Designing an antibody Fv against ApaG

The target is the Co2+/Mg2+ efflux protein ApaG from a Marinimicrobia bacterium, or possibly one domain of it.

Target sequence: MKNNVIITVKSKYLADKSLPQKSYFLFSYKVNILNKRADSVRLISRYWNIIDGDGNNEDIYGPGVVGQQPWIKKNERFEYTSYCPLKTPIGKMGGAFQMTKDEIEFFDVPILHFELAANQELN

Starting Fv: VH: EVQLQQSGPELVKPGASVKISCKASGYTSKIGFLNWVKQSHGKSLEWIGDISPGSGKASYNQKFKARATLTVDKSSSTAYMELRSLTSEDSAVYYCVKFGEYRKSGNYKDVWGTGTTVTVSS VL: DIVMTQSPASLAVSLGQRATISCRASKSVTWVGKNLLHWYQQKPGQPPKLLIYLASNLNSGVPVRFSGSGSGTDFTLNIHPVEEEDVATYYCQHRLYLTYTFGSGTKLEIK

Computed backbone of the complex, before any changes:
């Protein structure tokens, strides 16, 4: 595969900041972007698709991530944490980053859907 | 609710500089990028650039890059735009704007500043 | 850069009739299947007000007589029925890449 920008995401349920009886389930997600290209790339825009446990769909579009449009050098990582509230204890997120090497031509880096899951008792 | 309050009207001479302010009430780093837009009388809107309030890093439209400087003061939640070497073509209303991150179910909407009229006269 | 062309530059429409405003982009403003094209209304002495986002979504508080359509490079704003308070200048805008470009505007008048 010739995918030279690697996105990994780790999610965590924040039980102490959630209100399950009010259908409020808060998750953090930590995004790590590793540039394995020979050139530097700049993150320009983000797209997120969020699907809750009831199948409700939400799309988010915006410039950058966490108020930044970083340049990421060869073999460099850029990491950030953000938050996702859901109305259900389970859901998923995925999307894409729009990136560029030269601010002239742009390309997408897909982010495969990952699960958001509150801890569940197996009793 | 975020509100953007801009400084008052400016009357300046050709060749001078102007620095206008945009103060956010309720502004947080979550708002994202703060933009500046020029509107000349009888003309369309032109994007000047944006700035990240968190990092202080700015991006510019090439038309304005040589003459414009965007800054933020995090302690006062105030952004500034300085425009140098003014000519009569710079007479306009200048807006600071937080463009919304569009969400189907969210409240992420555009927030436009009150506008600052700059008049350049000899 | 993506050039935004609006037509017509001005439009006179009778009350109760349909106004149709066109916006064309020199390159597609579609990203991940979404059109990053927005419509604004501006009345004299006021900042622009967002009407339509992502080509076809009505912003909160905007009357349903406003609608947007189109994809890729060709977009349309419709106002039906036209009312007295709709006298304004209308702008399209894209938000793709590092630059934000507005169309040249269309002035709507009642005839």
């Amino acid at each position: 595969m010739k995918n030279n920008v690697i996105i990994t995401v780790k999610s965590k349920y924040l039980a102490d900041k959630s209100l399950p009886q009010k259908s409020y389930f808060l998750f953090s997600y930590k995004v790590n972007i590793l540039n394995k290209r020979a050139d530097s790339v700049r993150l320009i825009s983000r797209y997120w698709n969020i699907i809750d446990g009831d199948g409700n769909n939400e799309d988010i579009y915006g410039p950058g991530v966490v108020g930044q449009q970083p340049w990421i050098k060869k073999n460099e990582r850029f990491e950030y944490t953000s938050y996702c509230p859901l109305k259900t204890p389970i859901g998923k997120m995925g999307g894409a980053f729009q990136m560029t090497k030269d601010e002239i031509e742009f390309f997408d880096v897909p982010i495969l859907h990952f699960e958001l899951a509150a801890n569940q008792e197996l009793n | 609710e975020v509100q953007l309050q801009q400084s008052g009207p400016e009357l300046v001479k050709p060749g001078a500089s102007v620095k206008i302010s945009c103060k956010a009430s309720g502004y947080t780093s979550k708002i994202g990028f703060l933009n500046w837009v020029k509107q000349s009388h009888g003309k369309s809107l032109e994007w000047i650039g944006d700035i990240s309030p968190g990092s202080g890093k700015a991006s510019y439209n090439q038309k304005f890059k040589a003459r414009a400087t965007l800054t933020v003061d995090k302690s006062s939640s105030t952004a500034y735009m300085e425009l140098r070497s003014l000519t009569s073509e710079d007479s306009a209303v200048y807006y600071c704007v937080k463009f919304g991150e569009y969400r189907k179910s969210g409240n992420y909407k555009d927030v436009w500043g009150t506008g600052t009229t700059v008049t350049v006269s000899s | 850069d993506i050039v935004m062309t609006q037509s017509p530059a001005s439009l006179a429409v009778s009350l109760g009739q349909r106004a149709t405003i066109s916006c064309r982009a020199s390159k597609s403003v579609t990203w991940v299947g979404k059109n990053l094209l927005h419509w604004y209304q501006q009345k004299p002495g006021q900042p622009p007000k967002l009407l339509i986002y992502l080509a076809s979504n009505l912003n909160s508080g905007v009357p349903v007589r406003f609608s947007g359509s189109g994809s890729g490079t060709d977009f349309t704003l419709n106002i039906h029925p036209v009312e007295e308070e709709d006298v304004a200048t209308y702008y399209c805008q894209h938000r793709l890449y590092l630059t934000y470009t507005f169309g040249s505007g269309t002035k709507l008048e009642i005839k």

The site spans strand residues within R42–Y47, N57–P63 and A96–Q98, plus D108, and loop residues G67–Q69 and F106. Target residues carry no prefix, H: and L: mark the binder's heavy and light chains, and numbering is sequential along each chain. All structures are computed, and every effect comes from comparing predicted interfaces, not from measurement. Each variant is built on and compared with the parent sequence, the best design up to that point.

1. Q: Is H:S52Y+L:W31D predicted to bind better than, worse than, or the same as the parent sequence? A: Far worse. In the parent, H:S52 in CDR-H2 hydrogen-bonds to the G67 backbone, while L:W31 in CDR-L1 lies against S45, R46, Y47, Y61, Q98 and D108 and hydrogen-bonds to D108. The variant cannot be placed reliably. Aspartate probably covers little of that surface and repels D108, though the bulky tyrosine may share the blame. Both are discarded.

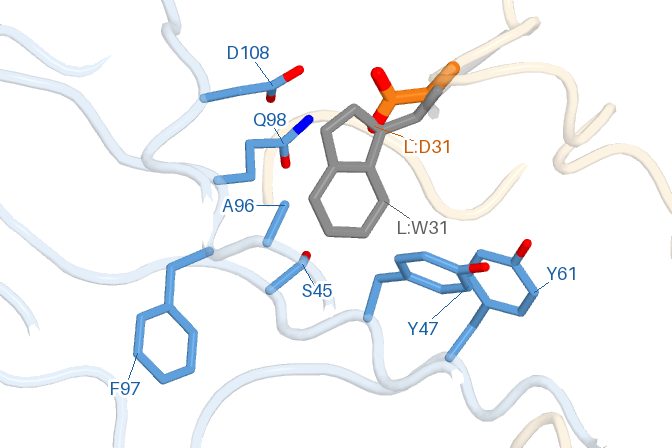
L:W31D near Y47, Y61 and D108, with the variant laid onto the earlier pose, the old side chain gray, the new one orange and target residues blue. Here and below, any dashes link polar atoms that lie close in one sampled model; the text counts only contacts that most of the models share.

2. Q: Is the computed effect of H:R103F+L:W31E on affinity positive, negative, or null? A: Strongly negative. H:R103 in CDR-H3 pairs with E58 and rests on I60. Phenylalanine cannot form that salt bridge, and glutamate again replaces the broad tryptophan ring with an acid. No dependable binding geometry emerges, and the two costs cannot be separated. The parent stays.

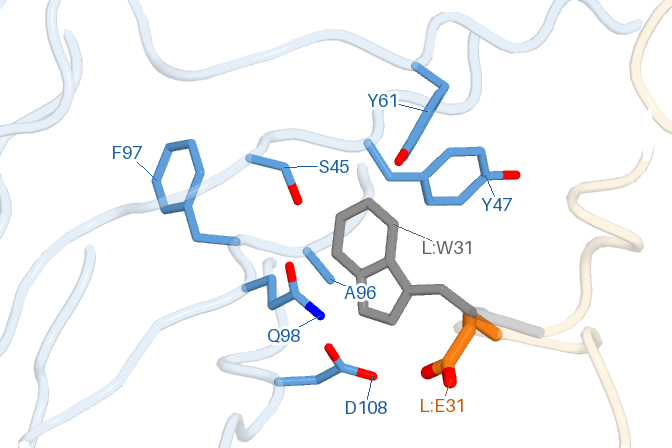
L:W31E with Y47, Y61, Q98 and D108.

3. Q: After L:L96R+L:L98F, is the binder expected to bind more or less avidly? A: Apparently neither; binding looks unchanged. In CDR-L3, L:96 only grazes Q98 as either residue. L:L98 contacts I44 and E103, whereas phenylalanine lies against S45, Y61, G62 and P63. L:K34 also gains contact with D59, and L:L36 with Y61. The gains may simply offset the losses, and neither substitution is kept.

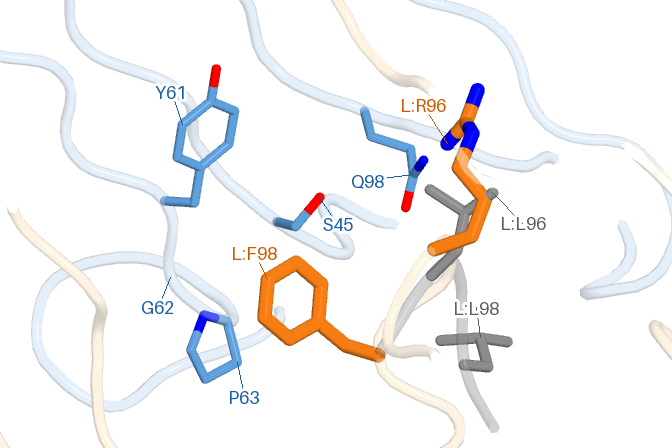
L:L98F and L:L96R with S45, Y61, P63 and Q98, the old binder laid onto the new pose.

4. Q: Hypothetically, would H:S59A+H:Y102F make predicted binding worse or better? A: Neither, to any clear degree. Alanine at H:59 in CDR-H2 gives up serine's hydrogen bond to R42, and H:E101 loses touch with G62. H:102 in CDR-H3 bonds to Y61 backbone to backbone, which phenylalanine does just as tyrosine does. Both hydroxyls seem dispensable, but the parent stays.

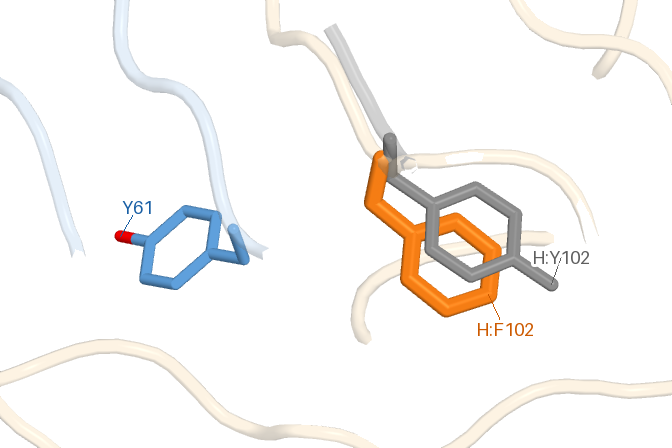
H:Y102F beside Y61.

5. Q: Is H:G106E+L:L98D modelled as better than, worse than, or the same as the parent? A: About the same. H:106 in CDR-H3 has no lasting target contact either way. Aspartate at L:98 still touches I44 and reaches F106, but sits near the like-charged E103, while H:F33 picks up G64. Leucine therefore seems unnecessary here. Neither substitution is carried forward.

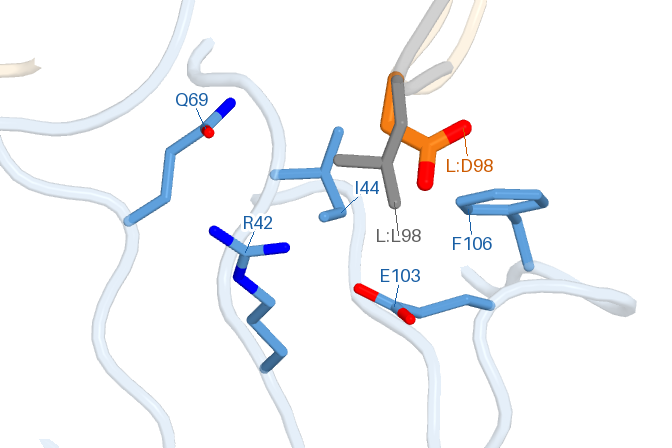
L:L98D with I44, E103 and F106.

6. Q: Is the predicted effect of H:E101S+L:L98P on affinity positive, negative, or null? A: Strongly negative. H:E101 in CDR-H3 forms a salt bridge with R46 and lies against G62 and P63; serine is short and uncharged. The variant's position on the target is uncertain. Losing the charge pair is a plausible cause, but proline could also distort CDR-L3. Both are dropped.

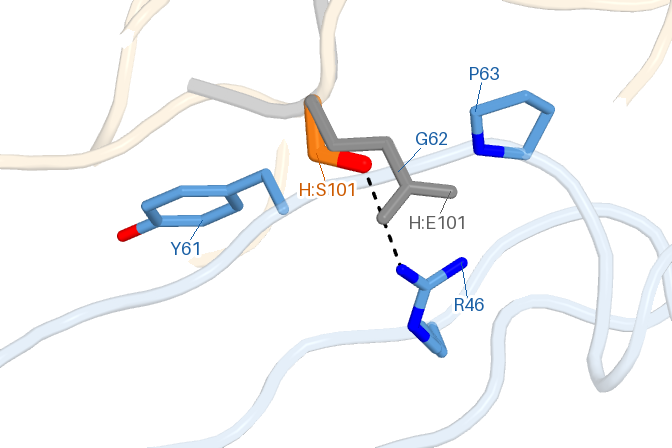
H:E101S with R46, G62 and P63.

7. Q: After H:F33A+L:L96Y, does the modelled binder bind more or less avidly? A: Less avidly, it seems. H:F33 in CDR-H1 covers P63, G67, Q68 and Q69, a span beyond alanine's reach, whereas L:L96 only brushes Q98. With no trustworthy placement for the variant, the missing ring is the likelier cause, though tyrosine is not cleared. The parent stays.

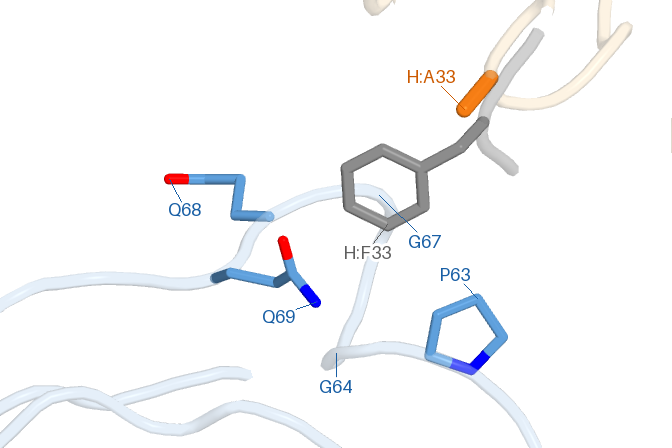
H:F33A with P63, G67, Q68 and Q69.

8. Q: Would L:W31E+L:V32F be expected to make binding worse or better? A: Worse. Glutamate loses tryptophan's contacts and puts negative charge near D108. Next door, phenylalanine keeps valine's contacts with Y47 and Y61 and extends to A96, F97, Q98 and D108, perhaps partly filling the vacated space. H:E101 also loses G62, and L:Y97 loses Q98. The pair is rejected.

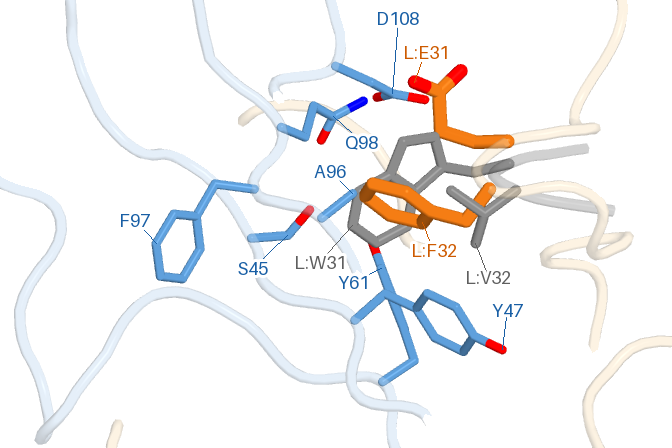
L:W31E and L:V32F with Y47, Y61, F97, Q98 and D108.

9. Q: Is L:K34R+L:L98G predicted to bind better than, worse than, or the same as the parent? A: Better. L:K34 in CDR-L1 rests on Y61; arginine keeps that contact and adds a salt bridge to D59. Glycine at L:98 gives up E103 and scarcely reaches I44, while L:L36 settles against Y61. The new charge pair is an appealing explanation, although glycine may help by freeing its loop. Both enter the parent sequence.

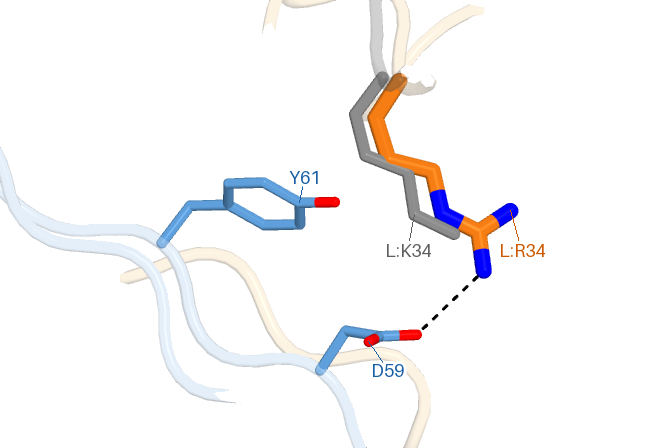
L:K34R with D59 and Y61.

10. Q: Is the modelled effect of H:P53F+L:N35D on affinity positive, negative, or null? A: Positive. Neither H:53 in CDR-H2 nor L:35 in CDR-L1 holds a consistent target contact before or after, so contacts do not explain the gain. An indirect effect on loop shape is possible. Both are carried forward.

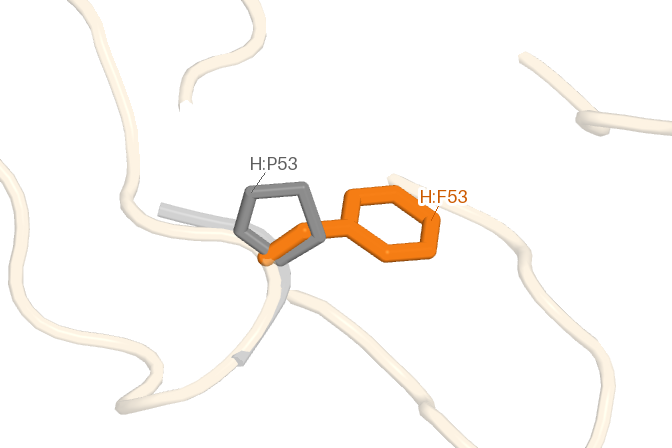
H:P53F, with no target residue close enough to be drawn.

11. Q: After H:S105G+L:L36I, is the binder predicted to bind more or less avidly? A: Apparently neither. Glycine removes the hydrogen bond from H:S105 in CDR-H3 to E58, and isoleucine at L:36 in CDR-L1 meets Y61 as leucine does. That hydrogen bond seems to add little in this parent, and either branched side chain seems to suit the ring. The parent stays.

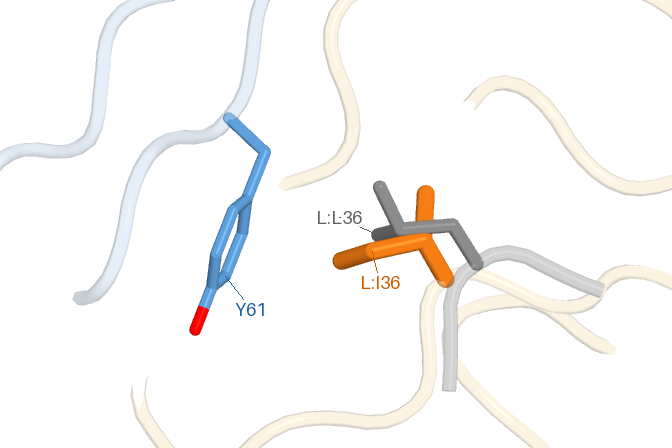
L:L36I beside Y61.

12. Q: Hypothetically, would H:K104R+L:R95S make computed binding worse or better? A: Better. H:K104 in CDR-H3 bonds backbone to backbone with D59. Arginine retains this, lies against D59, forms a salt bridge with it and adds a backbone hydrogen bond to E58. H:S105 gains a backbone bond to E58 and L:V32 one to Y61, while H:E101 reaches I60. L:95 in CDR-L3 has no stable target contact either way, so arginine's fit to the acidic strand is the likelier cause, though not isolated. Both join the parent sequence.

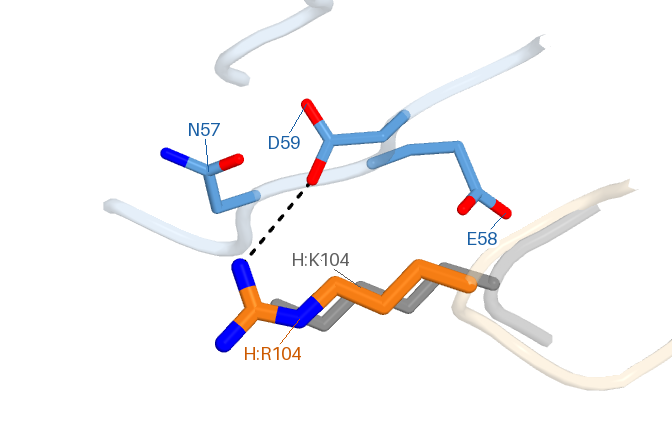
H:K104R with N57, E58 and D59.

13. Q: Is L:W31L+L:R34K expected to bind better than, worse than, or the same as the parent? A: Far worse. Leucine retains only Y61 and Q98 from tryptophan's patch and cannot hydrogen-bond to D108. Lysine still pairs with D59 but leaves Y61. H:R104 loses its backbone bonds to E58 and D59, and H:S105 its backbone bond to E58; new ones from L:S95 and L:Y97 to Y61 do not compensate. With the earlier acidic replacements, this suggests that L:31 needs the large ring, not just hydrophobicity. Both are discarded.

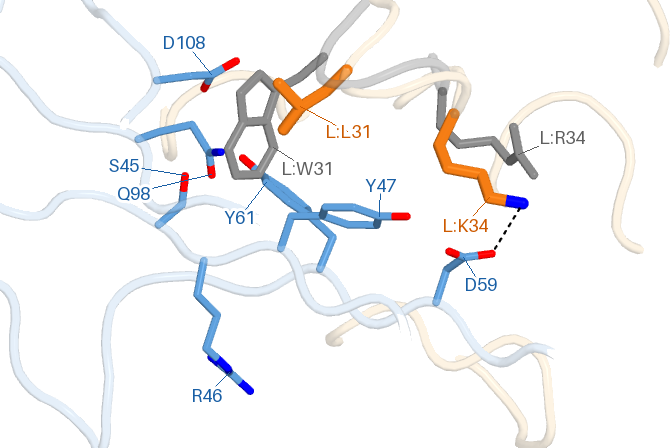
L:W31L and L:R34K with Y47, D59, Y61, Q98 and D108.

14. Q: Is the expected effect of H:S52T+H:S105N on affinity positive, negative, or null? A: Negative. Threonine loses serine's hydrogen bond and only skims G67. Asparagine bonds to the N57 backbone instead of E58, and H:R104 also loses its backbone bond to E58, although H:Y102 now rests on Y61. Since glycine was tolerated at H:105 in an earlier parent, added bulk at either position may matter more than that serine's hydroxyl. The parent stays.

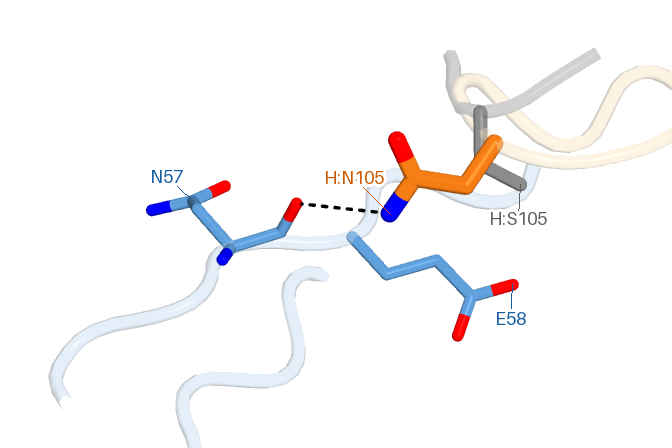
H:S105N with N57 and E58.

15. Q: After H:S52Y+H:R104K, does the binder bind more or less avidly in the prediction? A: Much less avidly, it seems. Tyrosine lies against G67 and Q68 and bonds to the V66 backbone in place of G67's. Lysine keeps its packing and backbone bond with D59 but loses the salt bridge and the bond to E58. The reversal probably gives back an earlier gain, and tyrosine may add to the cost. Neither is kept.

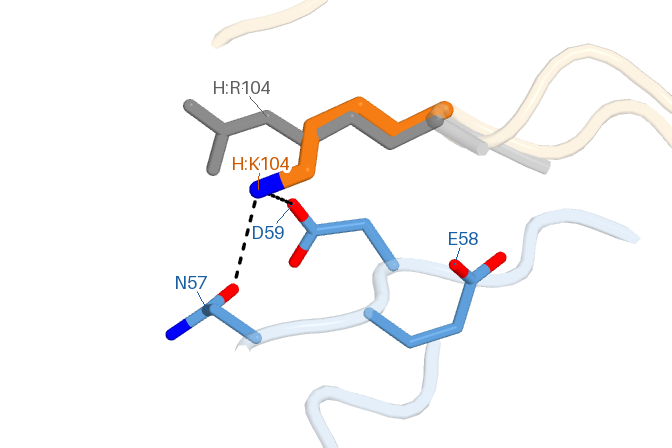
H:R104K with N57, E58 and D59.

16. Q: Would H:S52R+L:Y100W make modelled binding worse or better? A: Worse. Arginine, like tyrosine, trades the G67 hydrogen bond for one to the V66 backbone, while lying against G67. At L:100 in CDR-L3, tyrosine's faint contact with P63 disappears with tryptophan. Every larger residue tried at H:52 appears in a poorer variant, suggesting that serine fits this loop best, though none is tested alone. The parent stays.

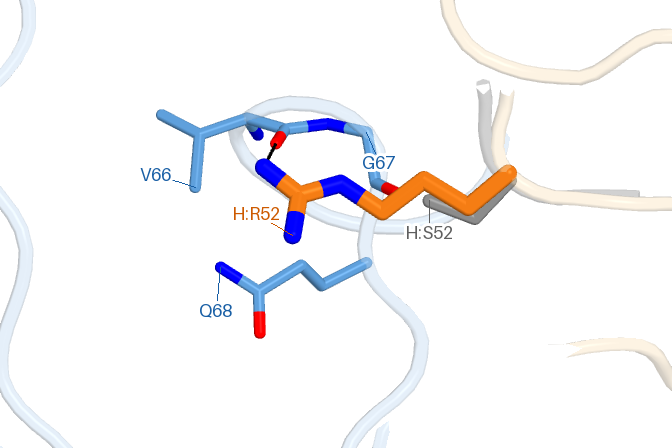
H:S52R with V66, G67 and Q68.

The best design overall is variant 12, carrying H:P53F+H:K104R+L:K34R+L:N35D+L:R95S+L:L98G. It is predicted to bind far better than the starting Fv, with a confidently modelled interface.

Final Fv: VH: EVQLQQSGPELVKPGASVKISCKASGYTSKIGFLNWVKQSHGKSLEWIGDISFGSGKASYNQKFKARATLTVDKSSSTAYMELRSLTSEDSAVYYCVKFGEYRRSGNYKDVWGTGTTVTVSS VL: DIVMTQSPASLAVSLGQRATISCRASKSVTWVGRDLLHWYQQKPGQPPKLLIYLASNLNSGVPVRFSGSGSGTDFTLNIHPVEEEDVATYYCQHSLYGTYTFGSGTKLEIK

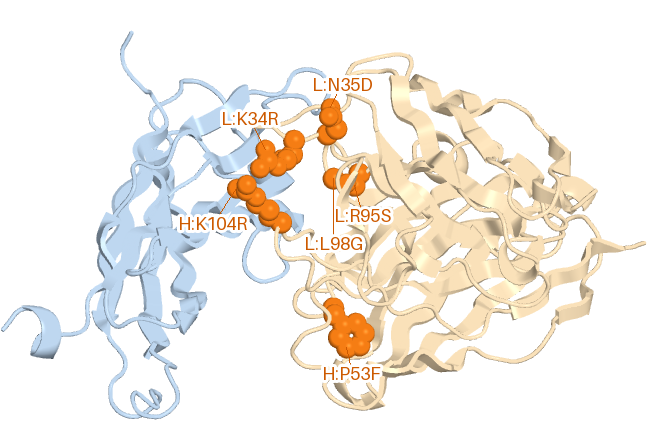
The whole final complex, with the target pale blue, the binder pale orange and side chains that differ from the start as orange spheres.

What does this target want from a binder? Substitutions come in pairs, so each preference is an inference. The predictions favor tryptophan at L:31, spanning S45–Y47, Y61, Q98 and D108, and an aromatic ring at H:33 over P63 and G67–Q69. They favor matched charges: arginines at H:104 and L:34 for D59, and glutamate at H:101 for R46. A small serine suits H:52 beside the G67 backbone. Y61 is a hub, met by the side chains of L:V32, L:R34, L:L36 and L:L54 and the backbone of H:Y102.

L:98 accepts phenylalanine, aspartate or glycine, and the hydroxyls at H:59, H:102 and H:105 look optional. H:F53, L:D35 and L:S95 accompany predicted gains without steady target contact. The predictions argue against acidic or smaller residues at L:31, bulk at H:52, trimming H:F33 or H:E101, and returning the arginines at H:104 and L:34 to lysine.